# Side-chain replacements in a minibinder against an Aerococcus DUF1599 protein

The target is a DUF1599 domain-containing protein from Aerococcus.

Target sequence: MDRNMQFRSITDEMANLYDRKNSDYGNSFDRSIDQFGLVASAVRLGDKYNRFSQLINANQQVKDESIRDTLIDLANYAVMTILWLDEKGEVVNEESYRL

Starting binder sequence: NEEEEERRKAQIAMLEDLAEFYESIDEFIENIDPDNEEAVKLAEAMIKLYKLGVKMLAESVEEDPDPDEEIDEQVPELFEDEAKLQEKFAEKLQ

Folding the sequences together gives this model.
């Protein structure tokens, strides 16, 4: 199986999860980050990282599935933060010497 | 009005997120090996981030001209939880 297709399959799973959560309850993350900025994102990411760190110390097979779920959530919060950053940066200068 | 309602919703969301963050930090400290310098540094960084989140939420509530009574009552509990994390961390390092 192609590695690029495997990666895209995971991002499709992430997008489907994102769509379900947004359509059901409204987006509390967007509200938090609009009000509190990147600290709200850091709190969400920190919580998921702490959960991941706990699961690393487990030796049970069932914990691998919990690690995967935790990493999917963490990845989605990272993408949601990027979405917020991109919206905020839509007025960024387009000068050619920007690096 | 819509602006007040959105501010209240954001405060509630942050309160709930900080409660979850508290629990994960508390569990992380409980299971830490105090001789693992990297884990100790991570716990310290997480507590500092928690304190920053509590401060920002408390300032948002203090600046609110018509604060939600339930949220206003919970802010002192966040500072108590902050103190509990710091005490637990210090005890773990003894």
């Amino acid at each position: 199986m192609d590695r690029n297709m495997q990666f895209r399959s995971i991002t499709d799973e992430m997008a489907n999860l994102y769509d379900r959560k947004n359509s059901d309850y409204g987006n509390s993350f967007d509200r938090s980050i609009d009000q509190f900025g990147l600290v709200a994102s850091a709190v969400r990411l920190g919580d998921k990282y702490n959960r991941f760190s706990q699961l690393i110390n487990a030796n049970q097979q069932v914990k691998d599935e919990s690690i995967r779920d935790t990493l999917i959530d963490l990845a989605n919060y990272a993408v949601m933060t990027i979405l917020w950053l991109d919206e905020k940066g839509e007025v960024v200068n387009e000068e050619s010497y920007r690096l | 009005n819509e602006e007040e309602e959105e501010r209240r919703k954001a405060q509630i969301a942050m309160l709930e997120d900080l409660a979850e963050f508290y629990e994960s930090i508390d569990e992380f400290i409980e299971n830490i090996d105090p001789d693992n310098e990297e884990a100790v540094k991570l716990a310290e960084a997480m507590i500092k981030l928690y304190k920053l989140g509590v401060k920002m939420l408390a300032e948002s509530v203090e600046e609110d001209p018509d604060p939600d009574e339930e949220i206003d009552e919970q802010v002192p509990e966040l500072f108590e939880d902050e103190a509990k994390l710091q005490e637990k961390f210090a005890e773990k390092l003894q």

All structures and outcomes here are computed, not measured, and real binding may differ.

## Along binder helix 1

In trial 1, variant p.Ala10Gly gives roughly unchanged predicted affinity. The binder's Ala10 rests against target Arg31 and Gln35, whereas glycine only grazes that region. Elsewhere, binder Ser24 gains a backbone hydrogen bond to target Gln54. The alanine methyl group seems dispensable, but removing it brings no advantage, so the starting design remains the parent sequence, the best so far and the basis of the next trial.

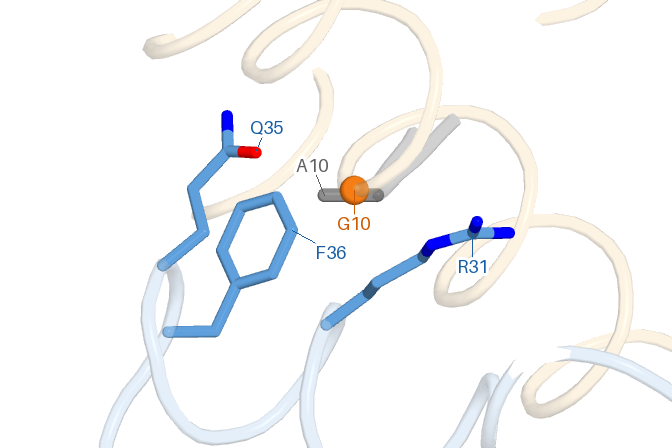
p.Ala10Gly beside target Arg31, Gln35 and Phe36, with the old side chain gray, the new one orange and target residues blue. Dashes in these pictures mark polar contacts in a single prediction; only those that persist from model to model count as bonds in the text.

Should trial 2's p.Met14Val, p.Phe21Tyr, p.Glu27Ile and p.Leu57Gly be adopted, the target is expected to be held far more weakly. In the parent sequence, Met14 covers target Phe36 and Ala40, Phe21 lies across target Val43, Gly46 and Asp47, and Glu27 hydrogen-bonds to target Gln54. Leu57, on helix 2, just brushes target Phe36. The variant cannot be placed reliably, so its contacts are unknown and no single replacement can be blamed.

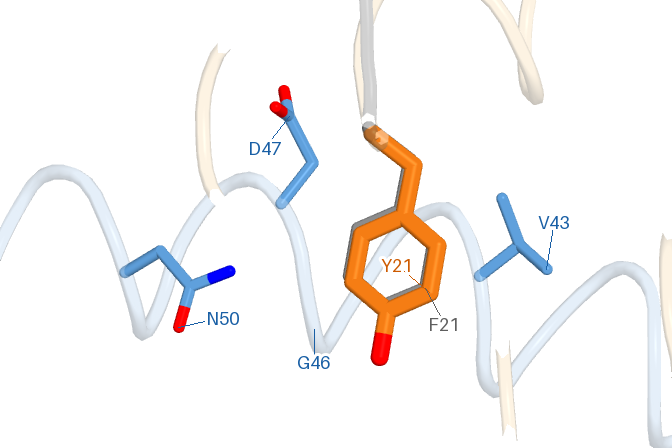
p.Phe21Tyr, laid onto the parent's pose, with target Val43, Gly46, Asp47 and Asn50.

Trial 3's p.Ser24Ala replacement compromises predicted affinity. Binder Ser24 hydrogen-bonds to target Asp47 and Asn50, and with alanine the model finds no convincing arrangement. Alanine is serine without its hydroxyl, which suggests that this small polar group matters here.

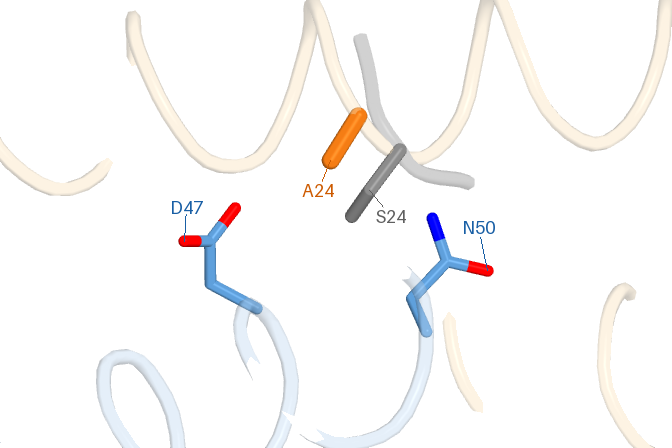
p.Ser24Ala with target Asp47 and Asn50.

Trial 4 combines p.Gln11Glu, p.Ser24Arg, p.Glu27Met and p.Leu42Val: a worse binder, by prediction. Binder Gln11 only skims target Phe36, while Leu42, on helix 2, leans on target Tyr49. Arginine may be too long for Ser24's place, and methionine cannot reproduce Glu27's hydrogen bond. Without a dependable model of the complex, these remain guesses.

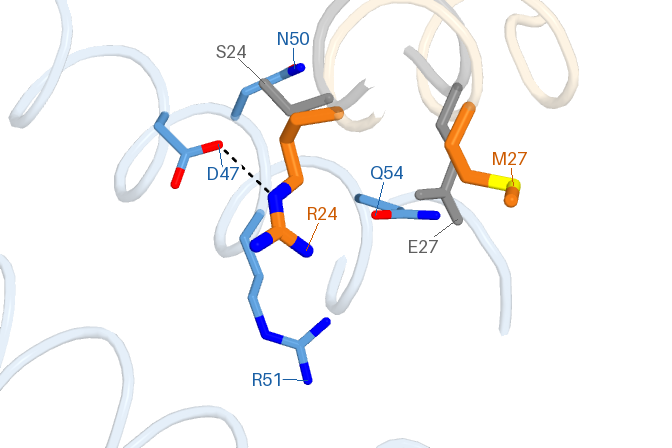
p.Ser24Arg and p.Glu27Met with target Asp47, Asn50, Arg51 and Gln54.

## Around target Val43

From what the model says, trial 5's p.Gln11Val, p.Phe28Leu, p.Leu49Trp and p.Ser60Leu likely diminish binding greatly. In the parent sequence, Phe28 touches target Ser53. On helix 2, Leu49 fits against target Ala42 and Val43, and Ser60 hydrogen-bonds to target Gln35. Tryptophan could crowd the Leu49 site and leucine lacks serine's hydroxyl, but the variant's placement is too uncertain to confirm either cause.

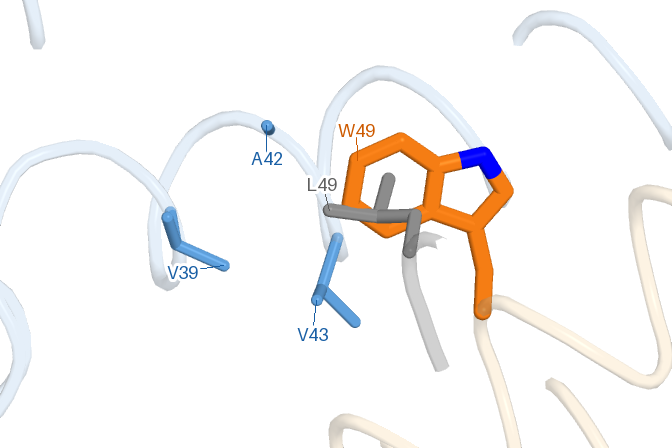
p.Leu49Trp with target Val39, Ala42 and Val43.

In trial 6, the variant with p.Glu20Gly, p.Phe21Leu, p.Asn31Met and p.Met56Arg shows a loss of predicted affinity. Binder Glu20 sits near the like-charged target Asp47, Asn31 grazes target Gln54, and Met56, on helix 2, covers target Phe36 and Val39. No clear binding mode emerges. Plausibly, arginine's charge suits that greasy patch poorly, or glycine loosens helix 1.

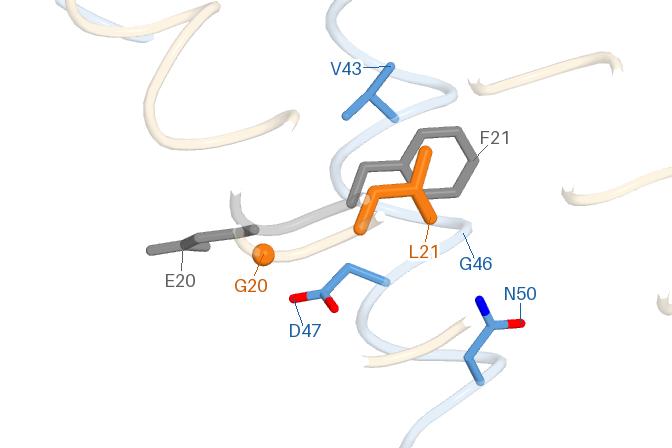
p.Phe21Leu and p.Glu20Gly with target Val43, Gly46, Asp47 and Asn50.

If trial 7's p.Lys9Arg, p.Ile25Val, p.Phe28Pro and p.Leu57Ile are adopted, the modelled hold on the target becomes much weaker. Binder Lys9 lies against target Arg31, and arginine keeps that pairing of positive charges. Binder Ile25 and Leu57 hardly reach the target. Proline, which lacks the backbone NH that a helix needs, is a natural suspect, although the complex is too poorly defined to tell.

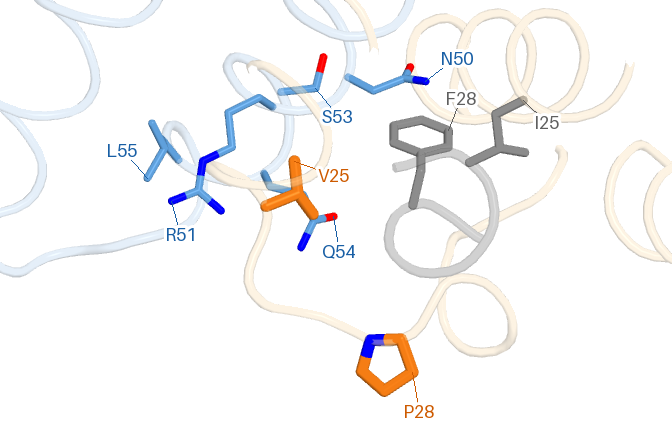
p.Phe28Pro and p.Ile25Val, laid onto the parent's pose, with target Asn50, Arg51, Ser53 and Gln54.

Trial 8's pair, p.Glu20Lys and p.Leu49Phe, lowers predicted affinity. Lysine should in principle suit target Asp47 better than glutamate does, yet the variant finds no trustworthy fit. Both aromatic replacements of binder Leu49 occur in losing variants, hinting at limited room beside target Ala42 and Val43, though neither is tested alone.

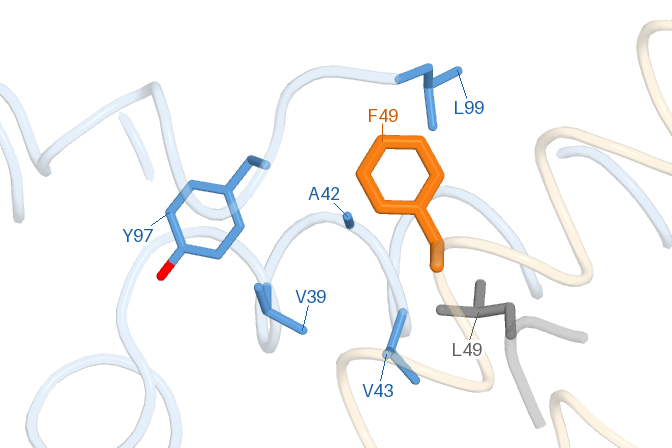
p.Leu49Phe with target Val39, Ala42, Val43, Tyr97 and Leu99.

Trial 9 makes only p.Phe21Trp: a worse predicted binder. Binder Phe21 lies over target Gly46, whose lack of a side chain leaves a shallow hollow beside target Val43 and Asp47. With tryptophan the placement becomes uncertain, perhaps because the double ring is too large for that space.

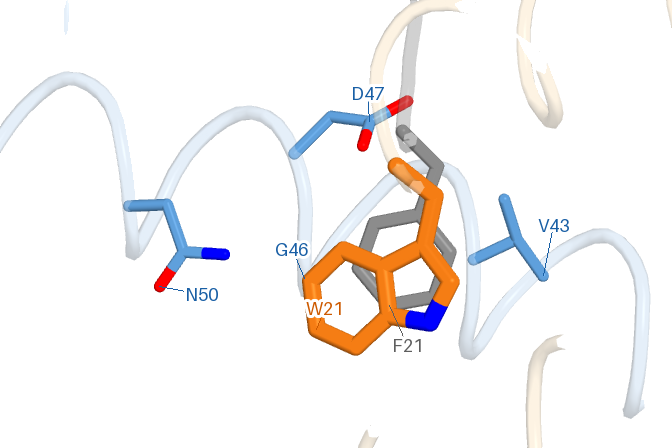
p.Phe21Trp with target Val43, Gly46, Asp47 and Asn50.

According to the model, trial 10's p.Phe21Trp with p.Glu27Lys likely diminishes binding. Lysine replaces the glutamate that bonds to target Gln54, and again no reliable complex results. Tryptophan alone could account for this, so we learn only that lysine does not rescue it. None of these variants displaces the parent sequence.

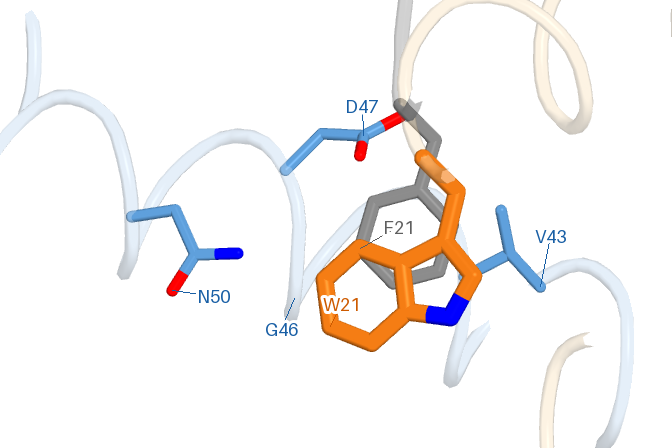
p.Phe21Trp in the double variant, with target Val43, Gly46, Asp47 and Asn50.

## The end of helix 1, near target Gln54

In trial 11, variant p.Glu27Asn leaves predicted affinity about level. Binder Glu27 both touches and hydrogen-bonds to target Gln54, while the shorter asparagine scarcely reaches it. That bond apparently contributes little, a reminder that a visible contact need not be an important one. The parent sequence stays.

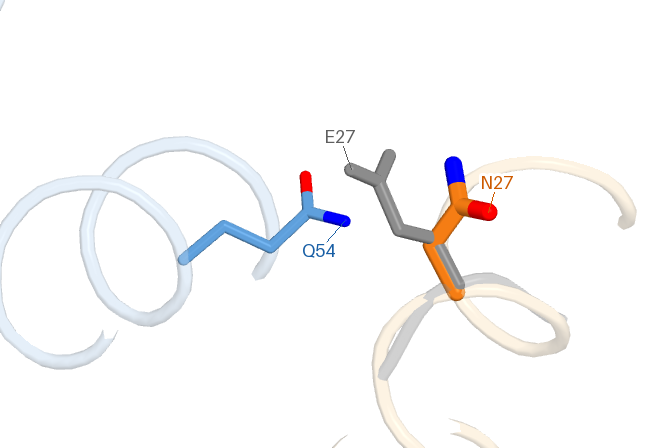
p.Glu27Asn with target Gln54.

Should trial 12's p.Phe28Val be adopted, the target is expected to be held far more tightly. The binder's phenylalanine meets target Ser53, whereas valine settles against target Asn50 and Gln54. A compact side chain may let this end of the helix seat better. Leucine and proline here accompanied other changes, so their results do not test that idea cleanly. Val28 joins the parent sequence.

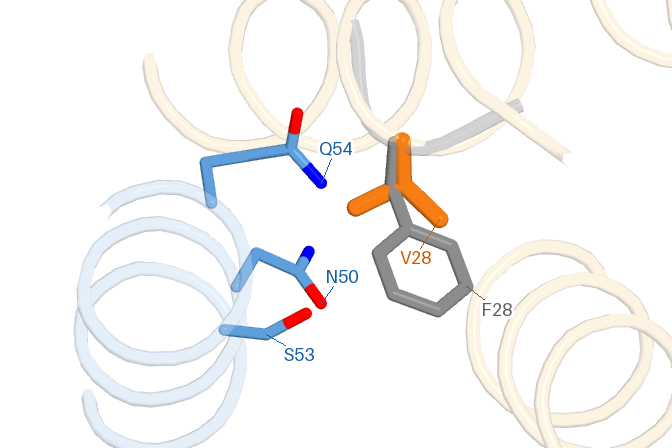
p.Phe28Val with target Asn50, Ser53 and Gln54.

## Helix 2 and the surface from target Gln35 to Ser53

Trial 13's p.Arg7Leu and p.Met56Leu together boost predicted affinity. On helix 1, Arg7 has no lasting target contact, but leucine there reaches target Gln35. Binder Leu56 keeps methionine's contact with target Val39 while giving up Phe36. Binder Ala13 also touches target Ser28, and Ser60 loses its bond to target Gln35. The new leucine contact may help, but the credit belongs to the pair, and both are carried forward.

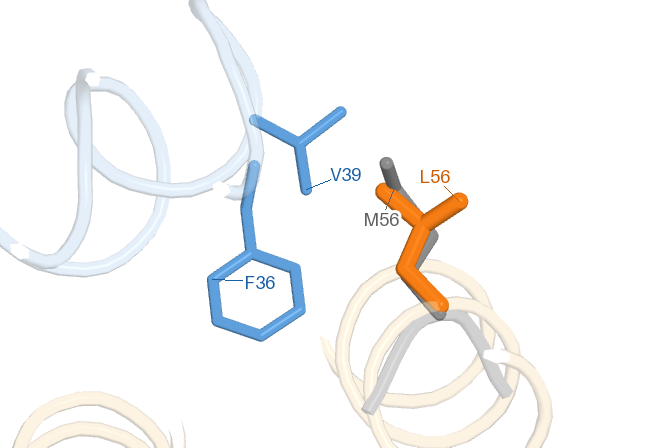
p.Met56Leu with target Phe36 and Val39.

Trial 14 brings p.Leu42Gln and p.Leu52Val: a better binder, by prediction. Binder Gln42 lies against target Tyr49 as leucine did, and adds a hydrogen bond to it. Tyrosine offers both a ring and a hydroxyl, so glutamine's short carbon chain and polar tip plausibly suit it. Binder Val52 retains leucine's contact with target Val39, while Ala13 leaves target Ser28. Both replacements enter the parent sequence, their contributions unseparated.

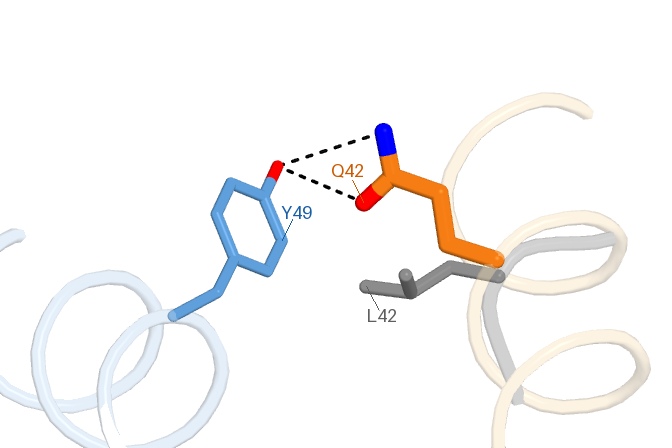
p.Leu42Gln with target Tyr49.

From what the model says, trial 15's p.Met14Phe, p.Asn36Ser, p.Met46Ser and p.Tyr50Phe likely enhance binding. Binder Phe14 keeps the contacts with target Phe36 and Ala40 and extends to Val43. Binder Ser46 trades methionine's contacts with target Gly46, Tyr49 and Asn50 for a hydrogen bond to Asn50, and Gln42 now bonds to target Asn50 and Ser53. Binder positions 36, in a loop, and 50 stay off the target. Fuller nonpolar coverage and better polar pairing could each contribute, and all four replacements are kept.

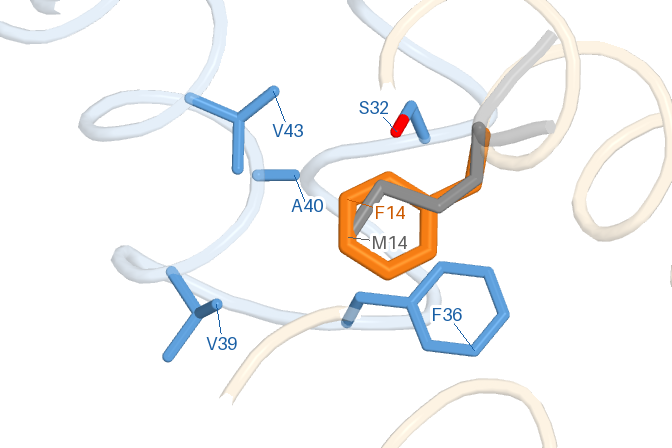
p.Met14Phe with target Phe36, Val39, Ala40 and Val43.

## The middle of the interface, from target Val43 to Asn50

In trial 16, variant p.Leu18Gln brings a loss of predicted affinity. Leu18, on binder helix 1, presses against target Val43, which glutamine only brushes. Binder Leu57 gains contact with target Phe36, but the bonds from Gln42 and Ser46 to target Asn50 disappear, as does Gln42's bond to Ser53. Leucine's fit may therefore steady more distant contacts, and it stays.

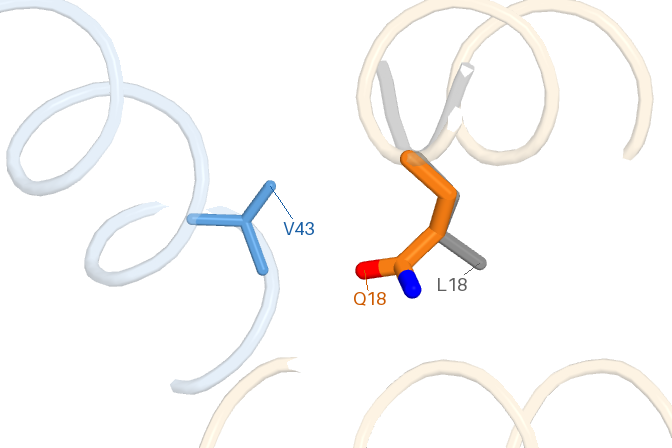
p.Leu18Gln with target Val43.

With trial 17's p.Phe21Leu and p.Glu38Ser, the target is expected to be held about equally tightly. Binder Leu21 still reaches target Val43 and Asp47, though no longer Gly46, and Glu20 gains a salt bridge to target Arg51. Position 38, on helix 2, makes no steady contact either way. An aromatic ring thus seems optional at 21, and trial 6's loss may stem from its other replacements. The parent sequence is unchanged.

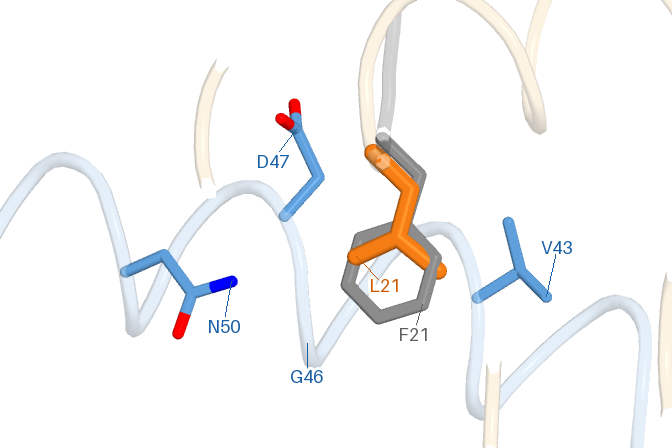
p.Phe21Leu with target Val43, Gly46, Asp47 and Asn50.

Trial 18's set of p.Leu18Ile, p.Glu38Arg, p.Ser46His and p.Leu56Phe compromises predicted affinity. Binder Ile18 largely loses contact with target Val43, as glutamine did, suggesting that shape matters as well as greasiness. Binder His46 keeps the bond to target Asn50 and touches Gly46, but Gln42 loses its bonds to target Asn50 and Ser53. Binder Phe56 still meets target Val39, and Arg38 stays clear. The cause is not isolated, and the set is dropped.

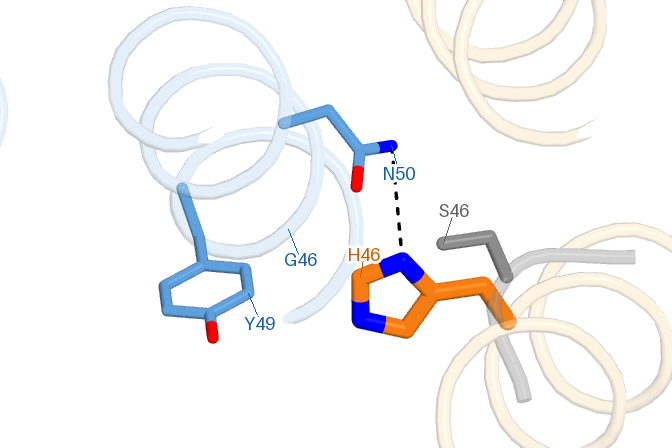
p.Ser46His with target Gly46, Tyr49 and Asn50.

Trial 19 combines p.Asp17Glu, p.Ser24Asn, p.Gln42Glu and p.Ser46Pro: a far worse predicted binder. Binder Glu17 preserves aspartate's salt bridge to target Arg44. However, Asn24 bonds only to target Asp47, and Glu42 and Pro46 lose their predecessors' hydrogen bonds, while Phe14 slips off target Val43. New contacts from binder Glu20 and Leu57 evidently do not compensate. The collapse of bonding around target Asn50 is a likely cause, perhaps worsened by proline distorting helix 2.

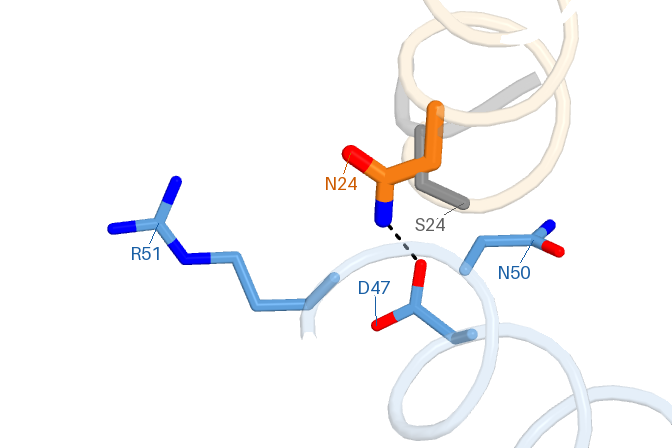
p.Ser24Asn with target Asp47, Asn50 and Arg51.

## The whole interface

The best design overall comes from trial 15 and carries the replacements from trials 12 through 15. It is predicted to bind far better than the starting design, with a confidently modelled interface.

Final binder sequence: NEEEEELRKAQIAFLEDLAEFYESIDEVIENIDPDSEEAVKQAEASIKLFKVGVKLLAESVEEDPDPDEEIDEQVPELFEDEAKLQEKFAEKLQ

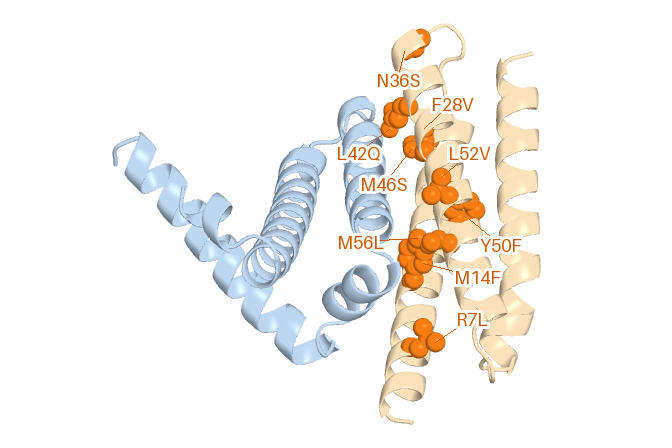
The final complex, with the target pale blue, the binder pale orange and side chains that differ from the start as orange spheres.

The predictions favor well-fitted nonpolar side chains over target Phe36, Val39, Ala40, Ala42 and Val43. Binder Phe14, Leu18, Phe21, Leu49, Val52 and Leu56 supply them. Leucine is preferred at 18, while position 21 appears to accept either phenylalanine or leucine. Nearby, binder Leu7 covers target Gln35.

Around target Asp47, Asn50 and Ser53, the predictions favor neutral hydrogen-bonding groups: serine at binder positions 24 and 46, and glutamine at 42. Compact Val28 beside them gives the clearest gain from a single replacement. Acidic residues meet the target's arginines throughout the retained designs, with binder Glu6 facing Arg31 and Asp17 facing Arg44, although their worth is not tested alone. Binder positions 10 and 27 look more forgiving.

The clearest things to avoid are tryptophan at binder position 21, loss of the hydroxyl at 24, glutamine at 18 and a return to phenylalanine at 28. On weaker evidence from combined replacements, the predictions also discourage aromatic side chains at 49 and proline within either contacting helix.